A nanobody against the UPF0102 protein AB57_1130

The surface that this nanobody covers on AB57_1130, a UPF0102 protein from Acinetobacter baumannii, has three parts: a helical face where hydrophobic side chains lie among basic ones, a patch of β-strands, and loops that include the end of the chain.

Target sequence: MLVAQQLGQWAEQTALKLLKEQNYEWVASNYHSRRGEVDLIVKRGNELIFVEVKARGQGNYGQACEMVTLSKQKKIIKTAMRFLQRYPSYQDFYCRFDVICFDFPQKIAKTVQQDFSKFHYDLQWIENAFTLD

Starting nanobody: QVQLVESGGGLVQAGGSLRLSCAASGATLIFSFPTWFRQAPGKEREFVAAVYLAIGPDTYLPSVKGRFTISRDNAKNTVYLQMSSLKPEDTAVYYCGGLMMRINGSGMNRAYWGQGTQVTVSS

Predicted complex (target, then binder):
């Protein structure tokens, strides 16, 4: 398993834990459509949150907390619409699109660390990340 | 009260054309992501077409690409699906839907769906 894949799996698990600490309930992980994928779907009350999870280490400069590209936003929104049409019980929910990102300032690619929680990282949770018209 | 109303369905011969319309009533709402779905008898709903507000090219179900065109008229708050070269397998109830922004800057959206319009393509 590649280090990047291990980091992505850790980030999704950690993001879900953070969401649960804020009283969100898990609905789905890695929900796929032909057009894209949503990393996490969670709910709280009558709110339904579609979450993109990002994690990046130093050495491959992609800013982890950069805005999700317009292309990726389209795919996520399209997948969310398919979710809502397939599961009509959520039709009365208010929904939003969030990004949770983890930015590791140190290099990770040299050594596979099984417990990424021991690394220093910056965490950002950007609510309503897709509010651009 | 927000309501989506589809129109333009009907019976058409194979190879024919129809234009579906989806009008949003409730005056103050703007579609963020207009979408068409369809549901054939005994099948699950499937995505047909979507257009993004002011962003990029439209997206189509591969089996309708080149035959169907989605468009919108923001002044009328209406979305269209122009269907041509219709085939019997296009027979379905066609639904429009979209994400509507209620309060700009709040970030909350709500999905709305129409009641559907029947399209029947005879061989």
């Amino acid at each position: 398993m590649l280090v990047a894949q291990q980091l992505g799996q850790w980030a999704e698990q950690t993001a879900l834990k953070l969401l649960k600490e804020q009283n969100y309930e898990w609905v789905a992980s890695n929900y796929h459509s032909r057009r894209g994928e949503v990393d996490l779907i969670v709910k709280r009350g009558n709110e339904l949150i579609f979450v993109e999870v990002k994690a990046r280490g130093q050495g491959n400069y992609g800013q982890a907390c950069e805005m999700v590209t317009l292309s990726k936003q389209k795919k996520i929104i399209k997948t969310a619409m398919r979710f809502l049409q397939r599961y009509p019980s959520y039709q009365d929910f208010y929904c939003r699109f969030d990004v949770i990102c983890f930015d590791f300032p140190q290099k990770i690619a040299k050594t596979v660390q099984q417990d990424f929680s021991k690394f220093h990282y910056d965490l950002q949770w950007i609510e309503n990340a897709f509010t651009l018209d | 009260q927000v309501q989506l109303v589809e129109s333009g369905g009907g019976l058409v011969q194979a190879g024919g054309s129809l234009r579906l319309s989806c009008a949003a009533s409730g005056a103050t709402l703007i579609f963020s992501f207009p979408t068409w779905f369809r549901q054939a008898p005994g099948k699950e709903r499937e995505f047909v077409a979507a257009v993004y507000l002011a962003i990029g090219p439209d997206t189509y179900l591969p089996s309708v690409k080149g035959r169907f065109t989605i468009s919108r008229d923001n002044a009328k708050n209406t979305v269209y699906l122009q269907m041509s070269s219709l085939k019997p397998e296009d027979t379905a109830v066609y639904y429009c839907g979209g994400l509507m922004m209620r309060i700009n800057g709040s970030g909350m959206n709500r999905a709305y769906w129409g009641q559907g319009t029947q399209v029947t393509v005879s061989s």

All structures and binding outcomes here are computed predictions, and none is an experimental measurement. Numbering is sequential along each chain and follows no antibody scheme. Target residues are labelled as such, and all others belong to the binder.

Introduced into CDR3, R110K improves the predicted affinity. The arginine forms a salt bridge with target D92 and rests against target Y94, while the lysine touches both without the bridge. These contacts do not explain the gain. The mutant becomes the best design so far.

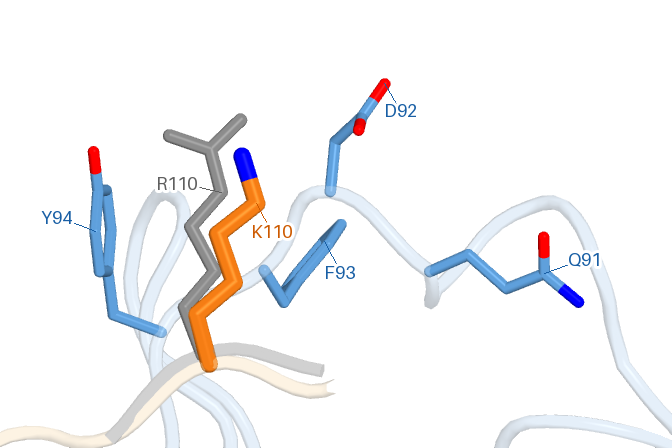
R110K beside target D92 and Y94, with the old side chain gray, the new one orange and target residues blue. Here and below, any dashes link polar atoms that lie close in one sampled model; the text goes by what most predictions agree on, which may be fewer bonds.

The F33Y/S106P mutant should bind less tightly than the best design so far. Beforehand, F33 in CDR1 lies against target I77 and L132, and S106 in CDR3 makes a backbone hydrogen bond to target N128. Proline could disturb that backbone, but the mutant cannot be placed reliably, so the cause stays open. Both mutations are dropped.

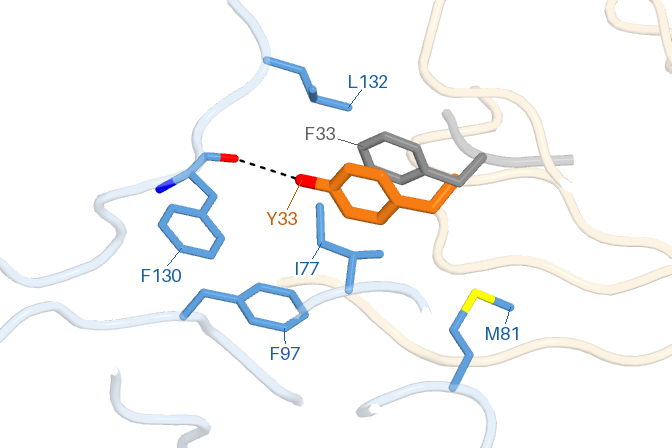
F33Y with target I77, M81 and L132.

Modelling A54G suggests poorer binding. A54, in CDR2, has no consistent contact with the target, and the mutant has no dependable binding orientation. Glycine may make the loop too flexible, and alanine stays.

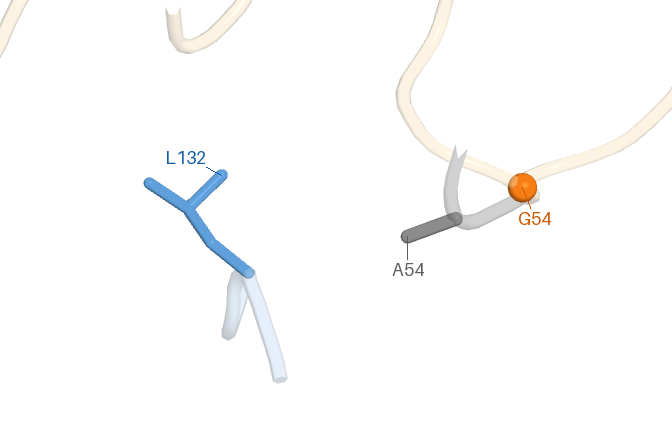
A54G with target L132.

Introduced together, Y52F/M108Y compromises the predicted affinity. Y52 in CDR2 ordinarily touches target K74, while M108 in CDR3 spans target E47, Y94, C95 and R96. The mutant complex is too uncertain to show which mutation matters, and neither is kept.

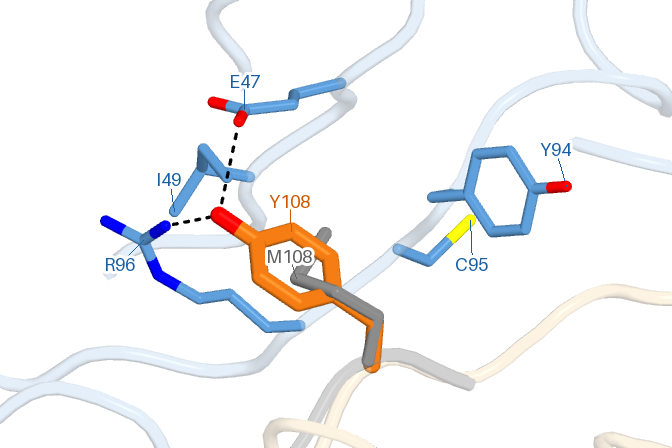
M108Y with target E47, Y94, C95 and R96.

The M101Y/N109F mutant should bind far more tightly than the best design so far. In CDR3, F109 retains the asparagine's main-chain hydrogen bond with target C95, gives up the side-chain one, and settles among target F50, C95, F97 and L132. Y101 keeps the methionine's contact with target L132 and also reaches target D133. The binder shifts, moving framework F47 from target R35 to target R82 and Q85. An aromatic ring in a hydrophobic cluster is a plausible source of the gain, although neither mutation is tested alone. Both are carried forward.

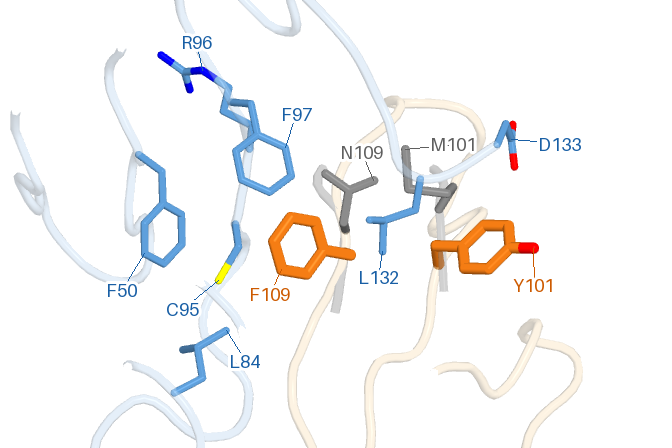
N109F and M101Y with target F50, C95, F97, L132 and D133.

Modelling M108Y alone suggests essentially unchanged binding. Like methionine, tyrosine covers target Y94, C95 and R96, and it adds hydrogen bonds to target E47 and R96. S106, however, loses its bond to target N128. The changes may cancel, or the new bonds may merely replace bonds to water. Methionine stays.

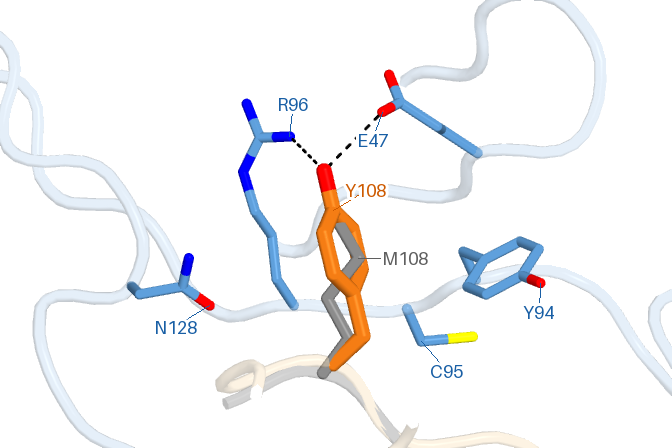
M108Y with target E47, Y94, R96 and N128.

Introduced into CDR3, G105K leaves the predicted affinity about the same. Glycine makes no lasting contact, and lysine only grazes target E47. Opposite charges that meet so loosely probably contribute little, and the mutation is not adopted.

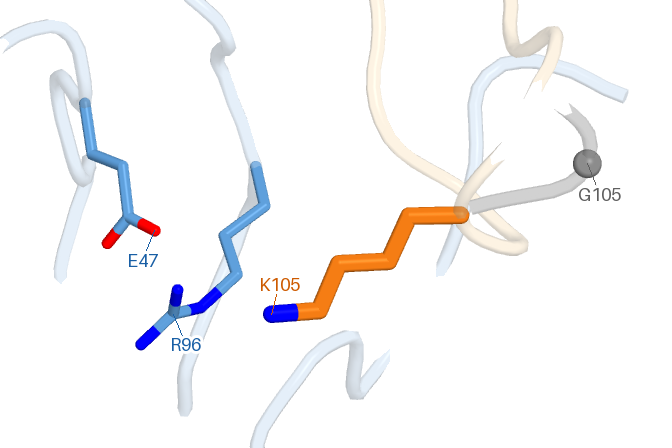
G105K near target E47 and R96, with the earlier binder superimposed on the new pose.

The Y52M/S106D mutant should bind less tightly than the best design so far. Y52 by now lies against target K78 and M81 and hydrogen-bonds to target R82, whereas methionine reaches only target K74. D106 preserves the backbone bond to target N128. The binder also moves, losing framework contacts with target R82, Q85 and P88. Removing the aromatic ring may be the cost, but the aspartate cannot be ruled out. Both are discarded.

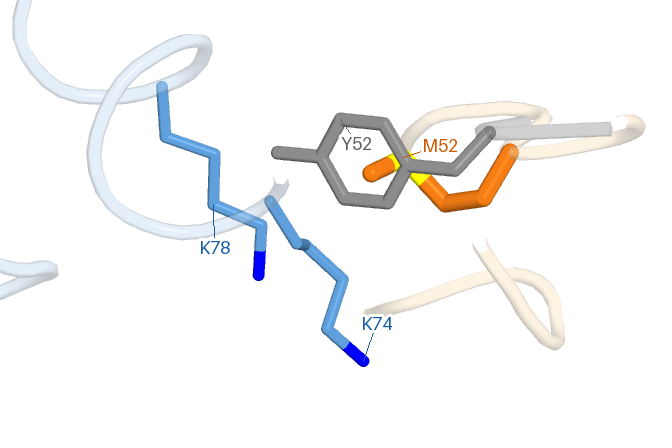
Y52M with target K74 and K78, the earlier binder superimposed on the new pose.

Modelling G56N suggests little change in binding. This CDR2 position brushes target K78 as glycine and target L70 as asparagine. The binder shifts and sheds the same framework contacts as in the preceding mutant, while S32 gains packing and a hydrogen bond with target L132, and F33 meets target K78. The exchange appears roughly even, and glycine stays.

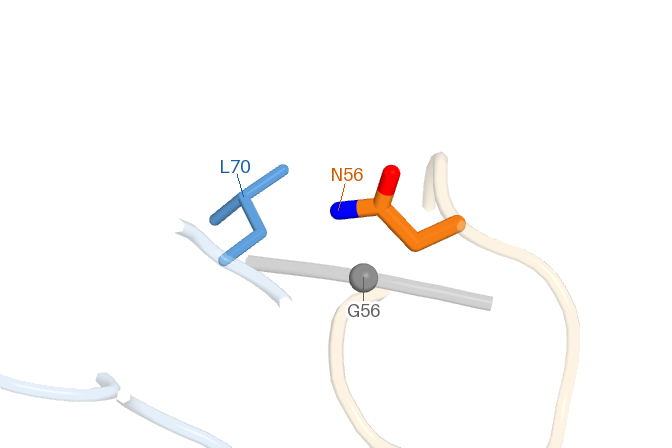
G56N near target L70, with the earlier binder overlaid on the new pose.

Introduced into CDR3, I103Q lowers the predicted affinity. Isoleucine leans on target Y94, but glutamine finds no stable partner. The hydrogen bond from Y52 to target R82 and the salt bridge from R102 to target D133 also disappear. Less nonpolar cover for the target's tyrosine may account for part of the loss, and the mutation is dropped.

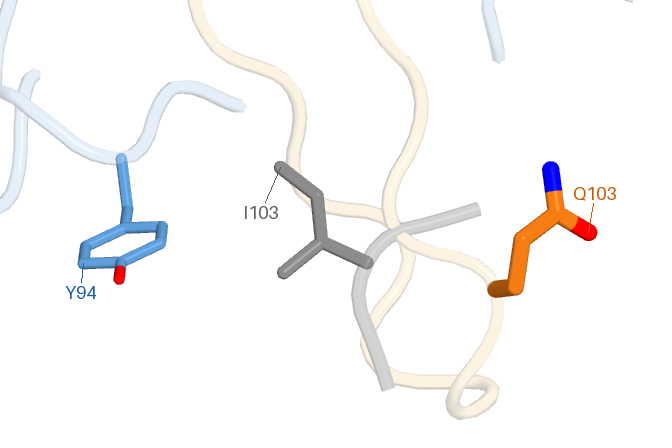
I103Q beside target Y94.

The A54R/R102S/I103G mutant should bind more tightly than the best design so far. Where alanine only skims target K74, R54 hydrogen-bonds to the backbone of target L132 and D133. S102 gives up the arginine's salt bridge with target D133 and touches target Y94, which position 103 no longer reaches. Y101 also gains hydrogen bonds to the backbone of target L132 and D133. The loops seem to redistribute their work, with CDR2 now supplying an arginine to the target's chain end and serine standing in for isoleucine. Their separate shares are unknown, and all three mutations are carried forward.

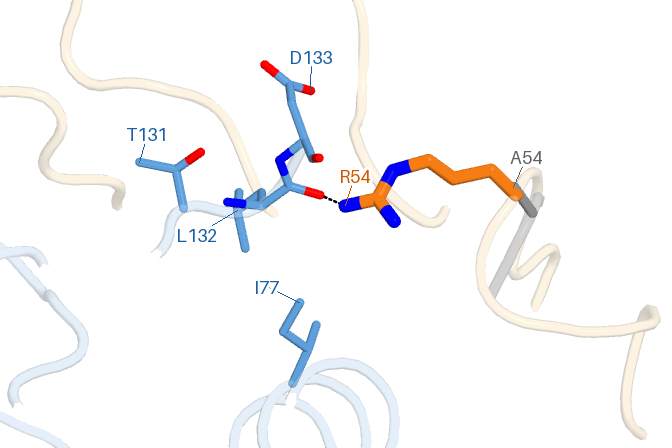
A54R with target T131, L132 and D133.

Modelling F33Y/Y52F suggests better binding. The ring at 33 keeps target I77 and M81 and trades target L132 for K78, while the ring at 52 moves from target K78 and M81 to target K74 and I77. Neighbouring S32 picks up target L132. In effect, a hydroxyl passes from one ring to the other, perhaps letting the pair fit the helical face better. Each mutation appears earlier in an unfavorable pair, so its partner or the surrounding design seems to matter. Both are kept.

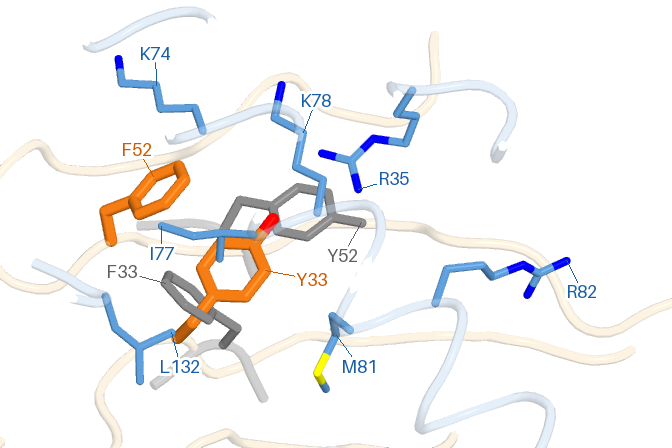
F33Y and Y52F with target K74, I77, K78 and M81.

Introduced into CDR3, Y101R weakens the predicted affinity. Arginine still touches target L132 and forms a salt bridge with target D133, but the tyrosine's hydrogen bond to the backbone of target L132 is lost, and S102 leaves target Y94. The charge pair apparently does not repay these losses, so tyrosine stays.

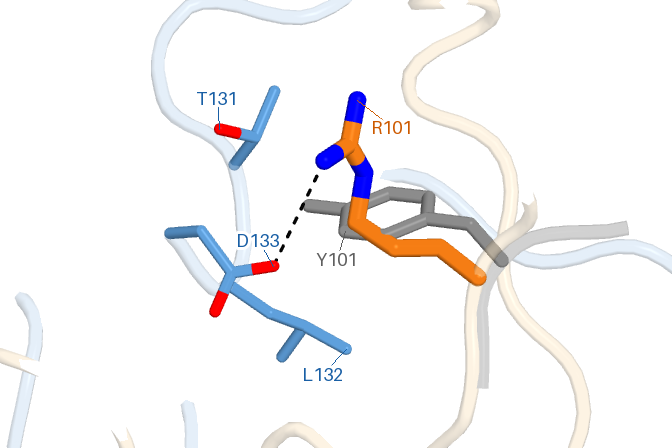
Y101R with target T131, L132 and D133.

The F52Y/G98D/Y101R mutant should bind less tightly than the best design so far. Y52 keeps target K74 and I77 and adds target L132. Position 98 in CDR3 hardly reaches target M81 as either residue, and R101 exchanges its hold on target L132 for a salt bridge with target D133. Elsewhere, D58 loses its salt bridge with target K78. Y101R is unfavorable alone and probably contributes, leaving the other two effects unresolved. None is retained.

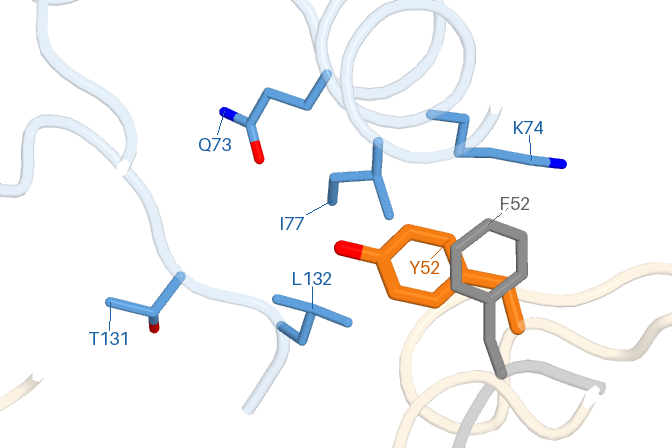
F52Y with target K74, I77 and L132.

Modelling S32G/M108Y suggests poorer binding. In CDR1, glycine gives up most of the serine's contact with target L132. Y108 covers the same strand residues as methionine and again hydrogen-bonds to target E47 and R96, while S102 parts from target Y94. The neutral result for M108Y alone casts suspicion on S32G, though that comparison comes from an earlier design. Neither is kept.

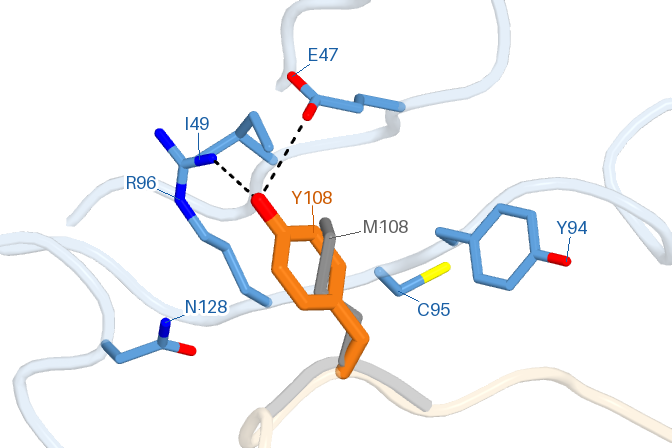
M108Y with target E47, Y94, C95 and R96.

The best design overall carries F33Y/Y52F/A54R/M101Y/R102S/I103G/N109F/R110K. It is predicted to bind far better than the starting nanobody, and its interface is modelled with confidence.

Final nanobody: QVQLVESGGGLVQAGGSLRLSCAASGATLIFSYPTWFRQAPGKEREFVAAVFLRIGPDTYLPSVKGRFTISRDNAKNTVYLQMSSLKPEDTAVYYCGGLMYSGNGSGMFKAYWGQGTQVTVSS

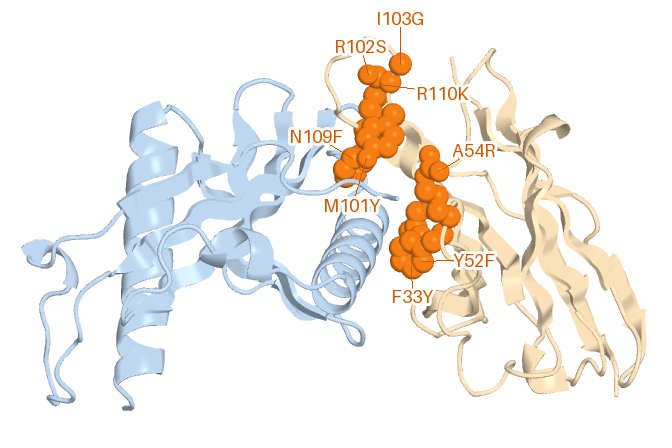
The whole final complex, with the target pale blue, the binder pale orange and side chains that differ from the start as orange spheres.

On the target's helical face, the predictions favor aromatic and hydrophobic cover: Y33 and F52 around target I77, and F37, L99 and W113 around target M81, with acidic D58 pairing with target R35 and K78. At the strands, they favor designs with phenylalanine at 109, its backbone bonded to target C95 and its ring against target F97 and L132. Methionine suffices at 108, and lysine is preferred to arginine at 110. At the target's chain end, the favored arrangement is a hydrogen-bonding tyrosine at 101, accompanied by S32 and R54. Several of these residues are supported only in combination.

The predictions disfavor arginine at 101, glycine at 54, and glutamine in place of an isoleucine at 103 that covers target Y94. Proline or aspartate at 106, methionine at 52, aspartate at 98 and glycine at 32 are suspect, but appear only alongside other mutations. An added salt bridge or hydrogen bond does not by itself improve predicted binding here, and has to be weighed against the contacts it displaces.